Redesigning a minibinder for the immunity protein Imm1

The target is the immunity protein Imm1, from Micromonosporaceae.

Target sequence: MTLWLCDYHGHPYALSDPEEAGRRFDEQVRAVMPHGGRGQTLTVGPAGQPVLRVDVDIDADRAAVRWLPDNSYATTPEAADTGITVYESADVGLVEIPTALVGLDTATARGLVMEYVATAQRPAGVSWIRQA

Starting binder: SEELYNRYVEIFFRMIPWEHVSRHEKLLEIWEEFRDNGRVSNARRKVREIAEVVRRDPEIRRHLEKERDQSKKHGNEEYVEAAEEILRLVGGQ

Predicted complex (target, then binder):
């Protein structure tokens, strides 16, 4: 089963293995968005079926990672002290991601993407909380 | 320059939803070349080909104008420049 990383406009990049997922992630998060910042939304999953949602701003070194099938988000013991602003899509534009969801740094989010690509399962190395 | 026009190609695909790109054979060809190589050959010609698609597709043109206006609001001069060059070619053709 081929997994795809899609940028905020849905442009697909095939991911053959976790190392390619890491490289594609690194290239994508450096991109400057239309608002001039680098905050952006990415998805990973089978073609046309996003499973993992990543909201990331490499300048803030912060990210939110959501598991779309059960609407849960990844957490760590250290709470974020501010949210991030991301360019979510052409239709929505800029979205502020609440502080409660922004629990990860960029390196951790990268690792979760790689683990998902390696296993096709929800990453186990973090805690997950369902959004009510 | 060729480097500048490669930047315009890149920015165009950052502004236009895949839904619209994937419906135009010419845009898919250009996008696949950029995706695979990190650049395109004959970038100036390919920006003109992009402008021709934009001229004939009001939905793509509307998205491009919306993204230009949003980029201008946020002071992203590089995105504004790319969008305005493509729109200039649309109006001049």
């Amino acid at each position: 089963m081929t997994l795809w990383l899609c940028d905020y406009h849905g442009h697909p990049y095939a991911l053959s293995d976790p190392e390619e997922a890491g490289r594609r992630f690194d290239e994508q998060v450096r991109a400057v968005m239309p608002h001039g910042g680098r905050g952006q939304t990415l998805t990973v999953g089978p073609a046309g079926q996003p499973v993992l949602r990543v909201d990331v701003d490499i300048d803030a070194d912060r990210a939110a990672v959501r598991w779309l099938p059960d609407n849960s988000y990844a957490t760590t013991p250290e709470a974020a002290d501010t949210g991030i602003t991301v360019y979510e899509s052409a239709d929505v534009g800029l979205v502020e991601i609440p502080t409660a969801l922004v629990g990860l740094d960029t390196a951790t989010a990268r690792g979760l993407v790689m683990e998902y690509v390696a296993t096709a399962q929800r990453p186990a190395g973090v805690s997950w909380i369902r959004q009510a | 320059s060729e480097e500048l026009y490669n930047r315009y190609v890149e920015i165009f695909f950052r502004m236009i939803p895949w839904e619209h790109v994937s419906r135009h054979e010419k845009l898919l060809e250009i996008w696949e070349e950029f995706r695979d190589n990190g650049r395109v050959s004959n970038a100036r010609r390919k920006v003109r080909e992009i402008a021709e698609v934009v001229r004939r597709d009001p939905e793509i043109r509307r998205h491009l104008e919306k993204e230009r206006d949003q980029s201008k609001k946020h002071g992203n001069e590089e995105y504004v420049e790319a969008a305005e060059e493509i729109l200039r070619l649309v109006g001049g053709q």

All the structures and effects described here are computed, with each design judged at its predicted interface, and none is measured.

The first variant combines W31->L and Y79->V in the binder, and it ranks worse than the starting design, our initial reference. W31 lies against the target's H11 and P12, while Y79 hydrogen-bonds to the backbone of target V32 and rests on M33 and P34. Valine cannot make that bond, which may matter, but the variant has no reliable pose to inspect.

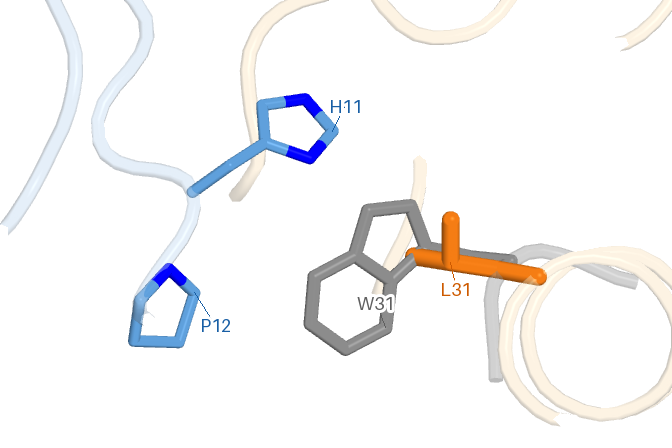
W31->L beside target H11 and P12, with the old side chain gray, the new one orange and target residues blue. Here and below, any dashes link polar atoms that lie close in one sampled model; the discussion ignores those that don't recur across predictions.

With W18->M and R35->H, computed binding goes down sharply. W18, in the binder's second helix, bonds backbone to backbone with target H9 and covers G10, H11 and P12. R35 leans on target Y13. Losing a broad ring over this strand could be costly, though the pose is uncertain and either replacement may be responsible.

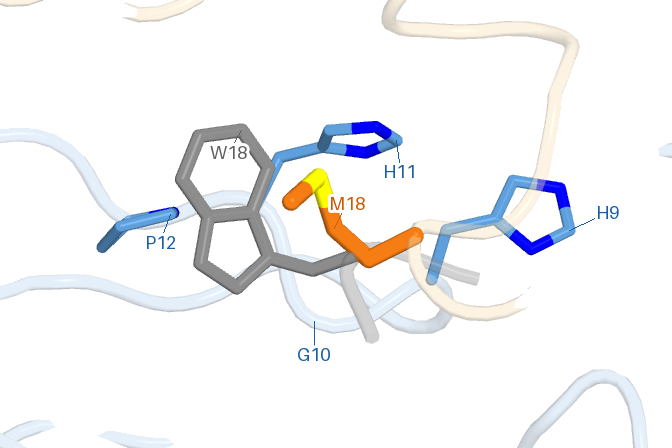
W18->M beside target H9, G10, H11 and P12.

S71->D, on its own, is predicted to bind far more weakly. This serine in the binder's fifth helix hydrogen-bonds to the backbone of target P34. No dependable pose emerges, but aspartate normally cannot donate a hydrogen bond, and it would probably bring a negative charge up against a carbonyl oxygen.

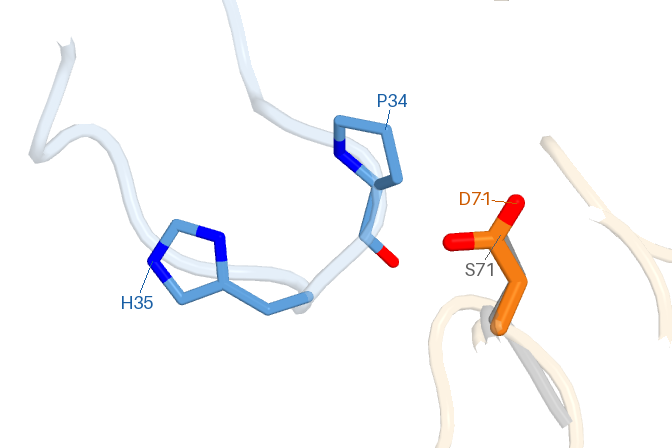
S71->D near target P34 and H35, with the variant laid onto the earlier design's pose.

E67->K with H74->Y ranks worse. Both sit on the fifth helix, where E67 hydrogen-bonds to target Y87 and H74 touches target H35. One replacement reverses a charge and the other enlarges a ring, and without a trustworthy pose we cannot separate their effects.

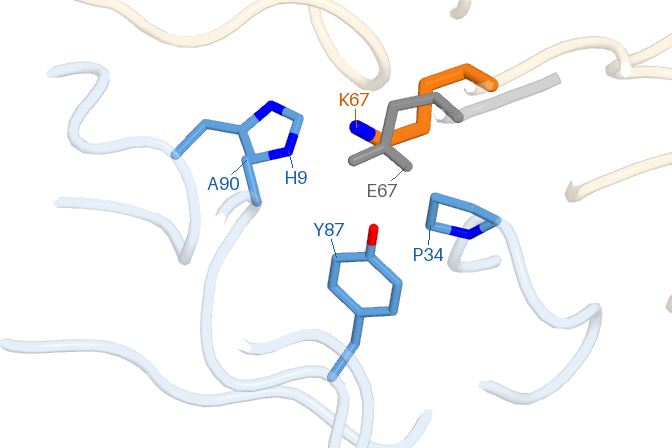
E67->K near target H9, P34, Y87 and A90.

The pair W18->Y and E67->M is predicted to bind more tightly. Tyrosine keeps the backbone bond to target H9 and covers G10 through P12, just as tryptophan does. Methionine gives up the hydrogen bond to target Y87 and settles against P34, whose nonpolar ring plausibly suits it. The credit belongs to the pair, and this variant becomes the reference.

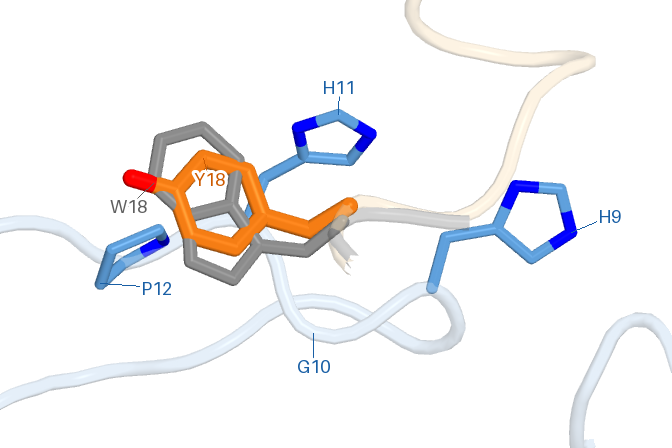
W18->Y beside target H9, G10, H11 and P12.

M15->S with I16->M is predicted to be strongly deleterious. M15, at the end of the binder's first helix, only grazes target H9, and the backbone of I16 bonds to target H11. Those contacts hardly explain such a drop, and the variant cannot be placed reliably. Perhaps these side chains support the binder's local shape.

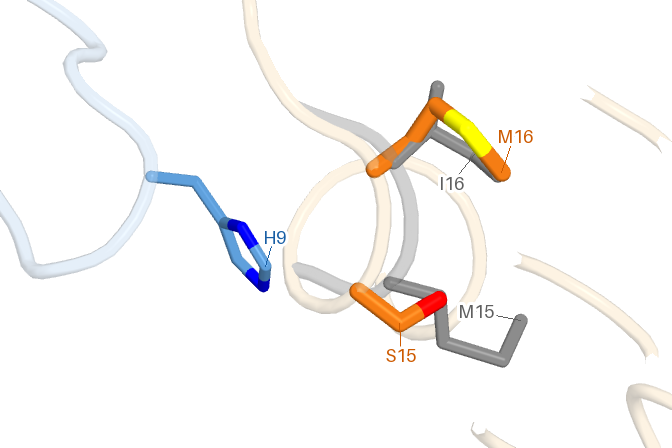
I16->M and M15->S near target H9.

Computed binding goes down with R14->Y and R35->V. Tyrosine preserves the backbone hydrogen bonds to target Y8 and H9 and the contact with A31, and valine still reaches target Y13. Elsewhere, binder W31 slips off target P12. The binder also loses positive charge, but the contacts offer no clear cause.

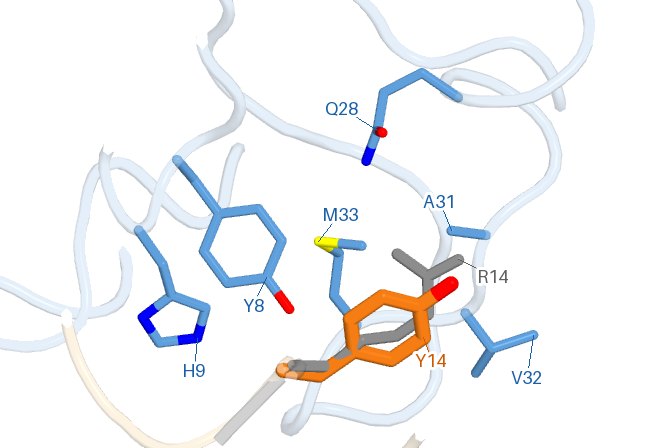
R14->Y among target Y8, H9, A31 and their neighbors.

R14->L together with Y18->N ranks far worse, and its pose is unresolved. In the reference, both residues make backbone bonds to target H9. Asparagine is too small to cover target G10 through P12 as a ring does, a plausible cost, although the loss of arginine may contribute too.

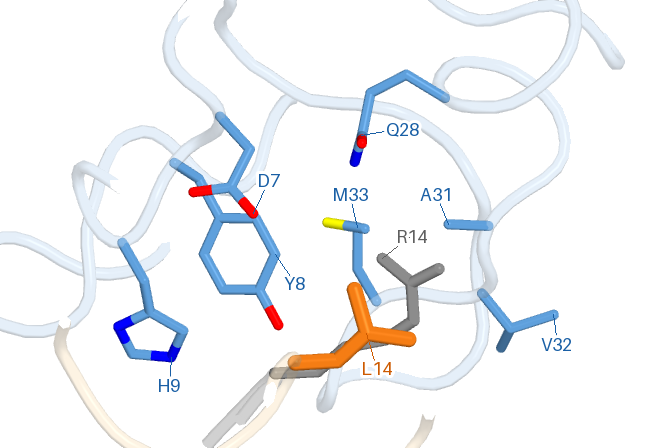
R14->L among target Y8, H9, A31 and their neighbors.

The variant with R14->E and P17->A is predicted to bind much more weakly. It reverses the charge beside target Y8, H9 and A31, and removes a loop proline that here touches target A90. There is no convincing pose. Every replacement of R14 has now accompanied a decline, though always with a second change.

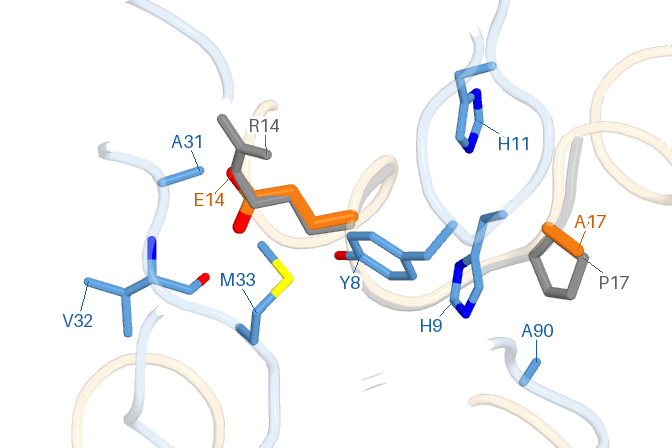
R14->E and P17->A near target Y8, H9, A31 and A90, with the variant laid onto the earlier design's pose.

P17->E with H63->G is predicted to be neutral. Position 17 shifts its contact from target A90 to H9, and puts its new negative charge near target D91. Glycine loses the faint touch of H63 on A90, while binder Y79 gains contact with target V32. Small gains and losses may cancel, and the reference stays.

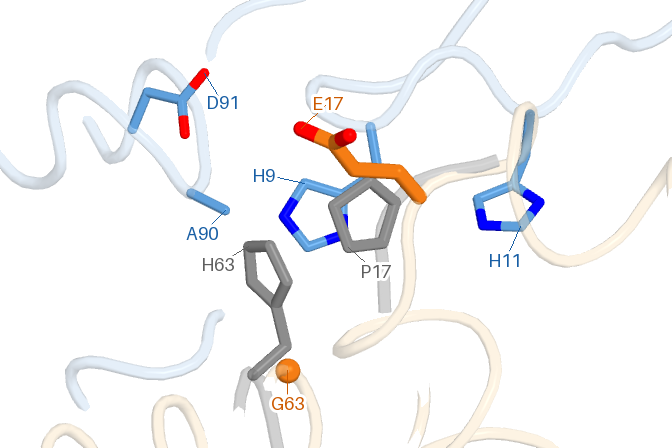
P17->E and H63->G near target H9, H11, A90 and D91.

Q70->F is predicted to bind far more tightly. The glutamine, on the fifth helix, scarcely reaches target Y87. Phenylalanine nestles against P34, H35, Y87 and L94, and binder H74 now meets L94 too. These target rings and the leucine appear to form a largely nonpolar site that an aromatic side chain fills well. This single replacement earns the credit, and we carry it forward.

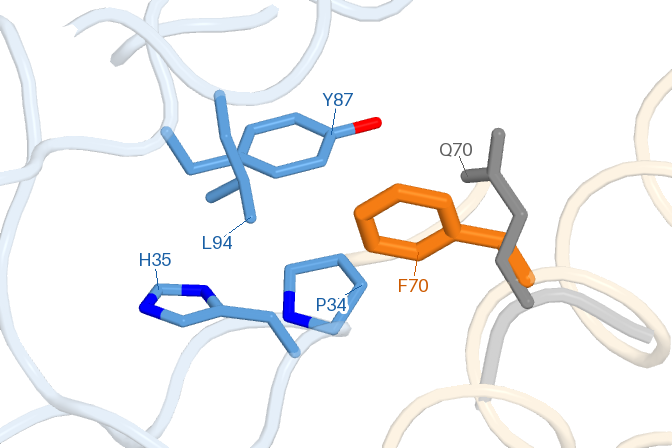
Q70->F among target P34, H35, Y87 and L94.

M15->L with H63->M ranks better. Leucine rests on target P34, where the old methionine only brushed H9. At position 63, methionine reaches target A90, which histidine does not steadily touch. Binder M67 also gains target Y87, while Y79 loses M33. Added nonpolar packing is the likely benefit, and both replacements enter the reference.

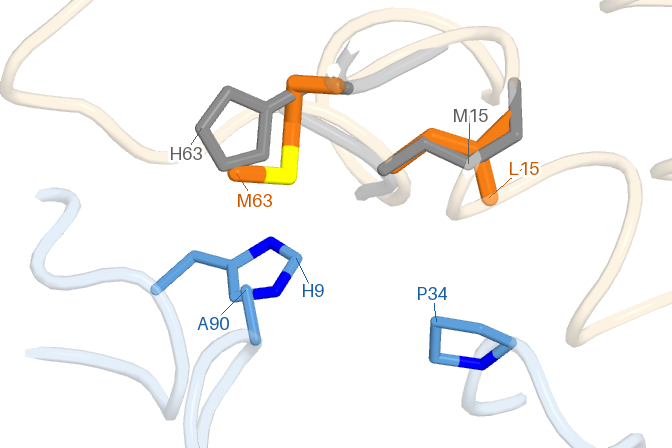
M15->L and H63->M near target H9, P34 and A90.

With K66->I and S71->N, computed binding falls steeply and the pose becomes unreliable. K66 and S71 hydrogen-bond to the target backbone at A90 and P34, respectively. Isoleucine cannot replace the lysine's bond. Asparagine can donate one but, like the earlier aspartate, may be too large for the serine's place.

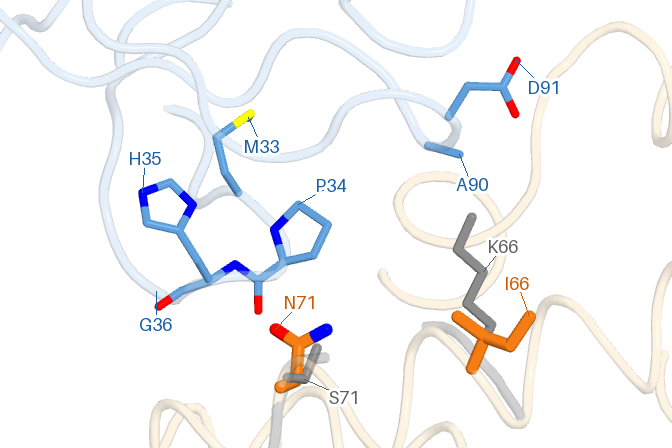
S71->N and K66->I near target P34, H35, A90 and D91, with the variant laid onto the earlier design's pose.

P17->T with W31->T ranks about the same, so neither is kept. Threonine 17 touches target H9, as proline does in the current reference. Threonine 31 leaves target H11 and P12, binder V21 picks up H11, and binder M63 loses A90. W31 therefore seems dispensable here, which casts some suspicion on Y79->V in the first variant.

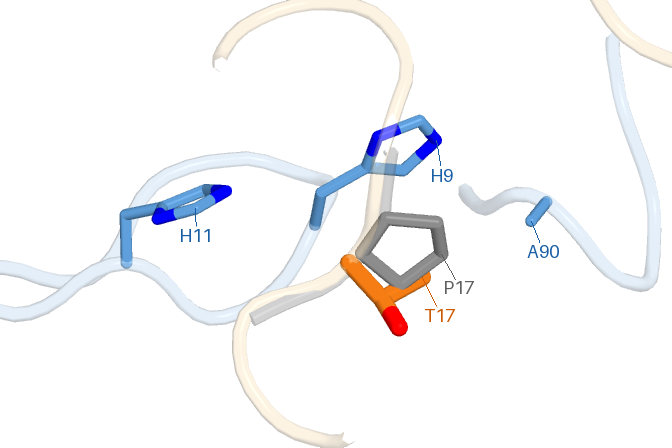
P17->T near target H9, H11 and A90.

N6->E with F70->E is predicted to be highly deleterious. Binder position 6 makes no lasting contact before or after. At position 70, glutamate loses all the packing against target P34, H35, Y87 and L94. Emptying that site is the likely cause, consistent with what phenylalanine achieved alone.

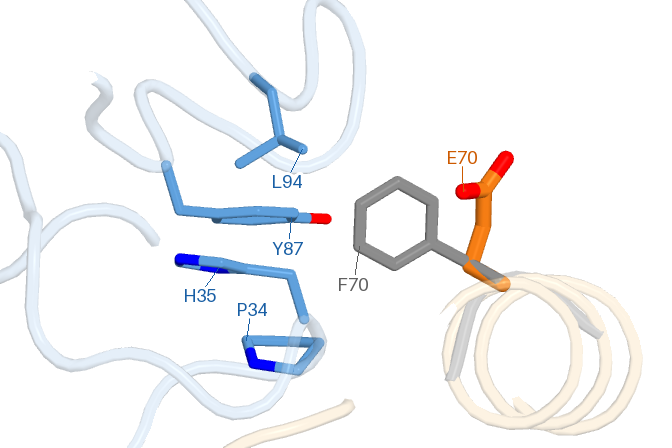
F70->E beside target P34, H35, Y87 and L94.

L15->H with H74->Y ranks far worse. Histidine 15 hydrogen-bonds to target Y8 and touches Y8, M33 and P34, while tyrosine 74 retains target H35 and L94. Binder K66 trades its bond to the A90 backbone for a salt bridge with target D91, and binder F70 and N76 gain contacts. However, binder R14 loses its backbone bond to H9, and M63 leaves A90. The new contacts apparently fail to repay those losses, or the possible cost of burying a polar ring.

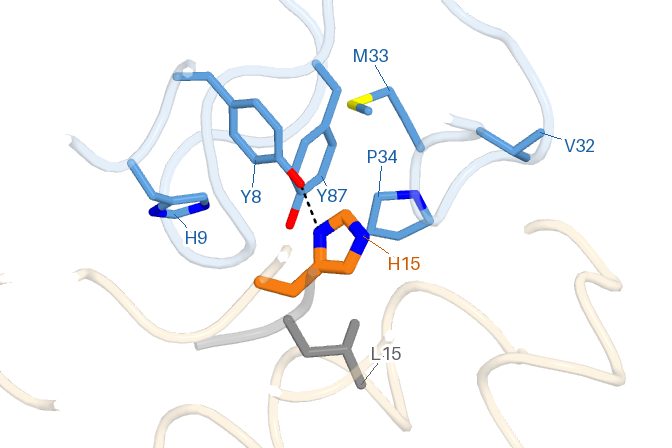
L15->H among target Y8, H9, M33 and P34.

Y18->W with M63->Y is predicted to bind more weakly. Tryptophan makes the same contacts with target H9 through P12 as tyrosine. At position 63, the new ring loses target A90 and merely skims D91, and binder M67 parts from target Y87. The visible damage points toward position 63, without clearing the tryptophan.

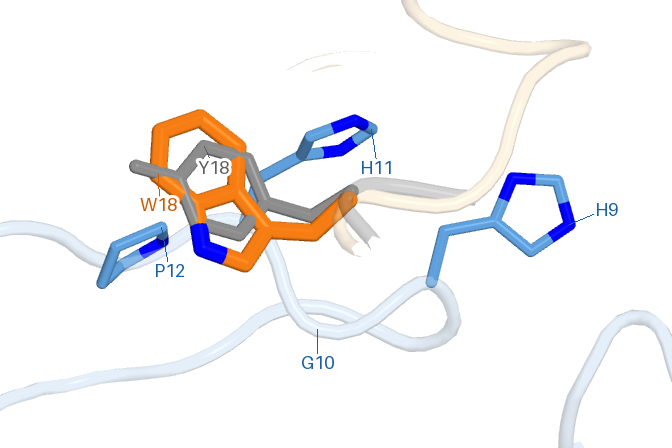
Y18->W beside target H9, G10, H11 and P12.

L15->A alone makes computed binding go down. Alanine falls short of target P34 and only brushes H9. Binder Y79 regains target M33, but M63 loses A90 and M67 loses Y87. This isolates the value of leucine over alanine, and suggests that it also helps seat the fifth helix.

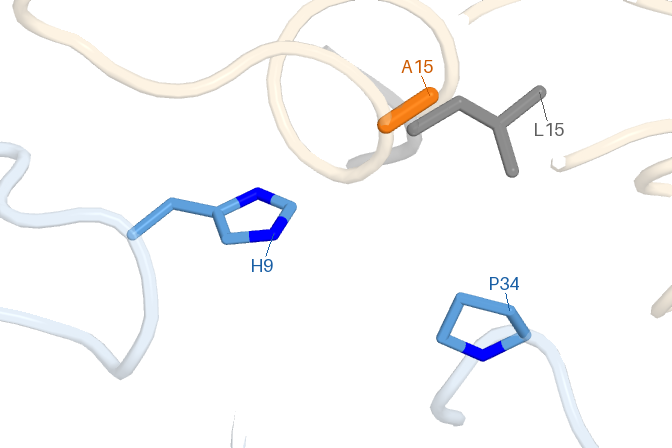
L15->A near target H9 and P34.

The best design overall is the reference carrying M15->L, W18->Y, H63->M, E67->M and Q70->F. It ranks far better than the start, and its interface is predicted with confidence.

Final binder: SEELYNRYVEIFFRLIPYEHVSRHEKLLEIWEEFRDNGRVSNARRKVREIAEVVRRDPEIRRMLEKMRDFSKKHGNEEYVEAAEEILRLVGGQ

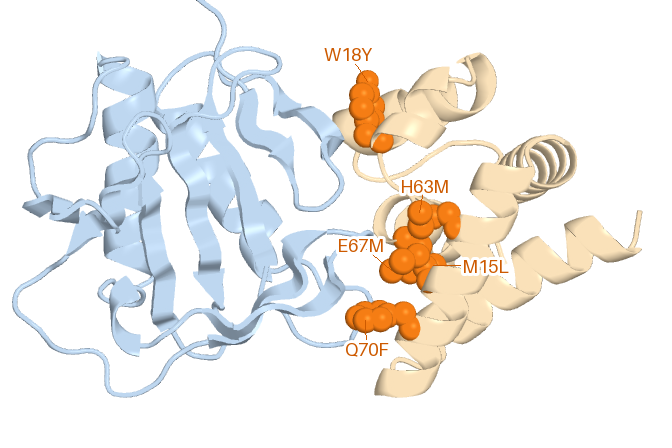
The final complex, with the target pale blue, the binder pale orange and the side chains that differ from the start as orange spheres.

So what does Imm1 want from a binder? The predictions favor nonpolar packing around the target's P34, H35, Y87 and L94. The strongest evidence is for phenylalanine at binder position 70, followed by leucine at 15. Methionines at 67 and 63 extend that packing over P34, Y87 and A90, although each arrived with another replacement.

They also favor keeping the backbone hydrogen bonds from binder residues 13, 14, 16 and 18 to the target's Y8, H9 and H11, with an aromatic ring at 18 and, more tentatively, arginine at 14. Binder K66, S71, N76 and Y79 hydrogen-bond to the target backbone, and the small serine has the clearest support among them. Binder positions 17 and 31 appear more forgiving.

The predictions argue against acidic side chains at binder positions 70 and 71, and small or polar ones at 15. With less certainty, they disfavor nonaromatic residues at 18 and tyrosine at 63 or 74. Added contacts seem to help most when they fill nonpolar space while leaving the backbone hydrogen bonds intact.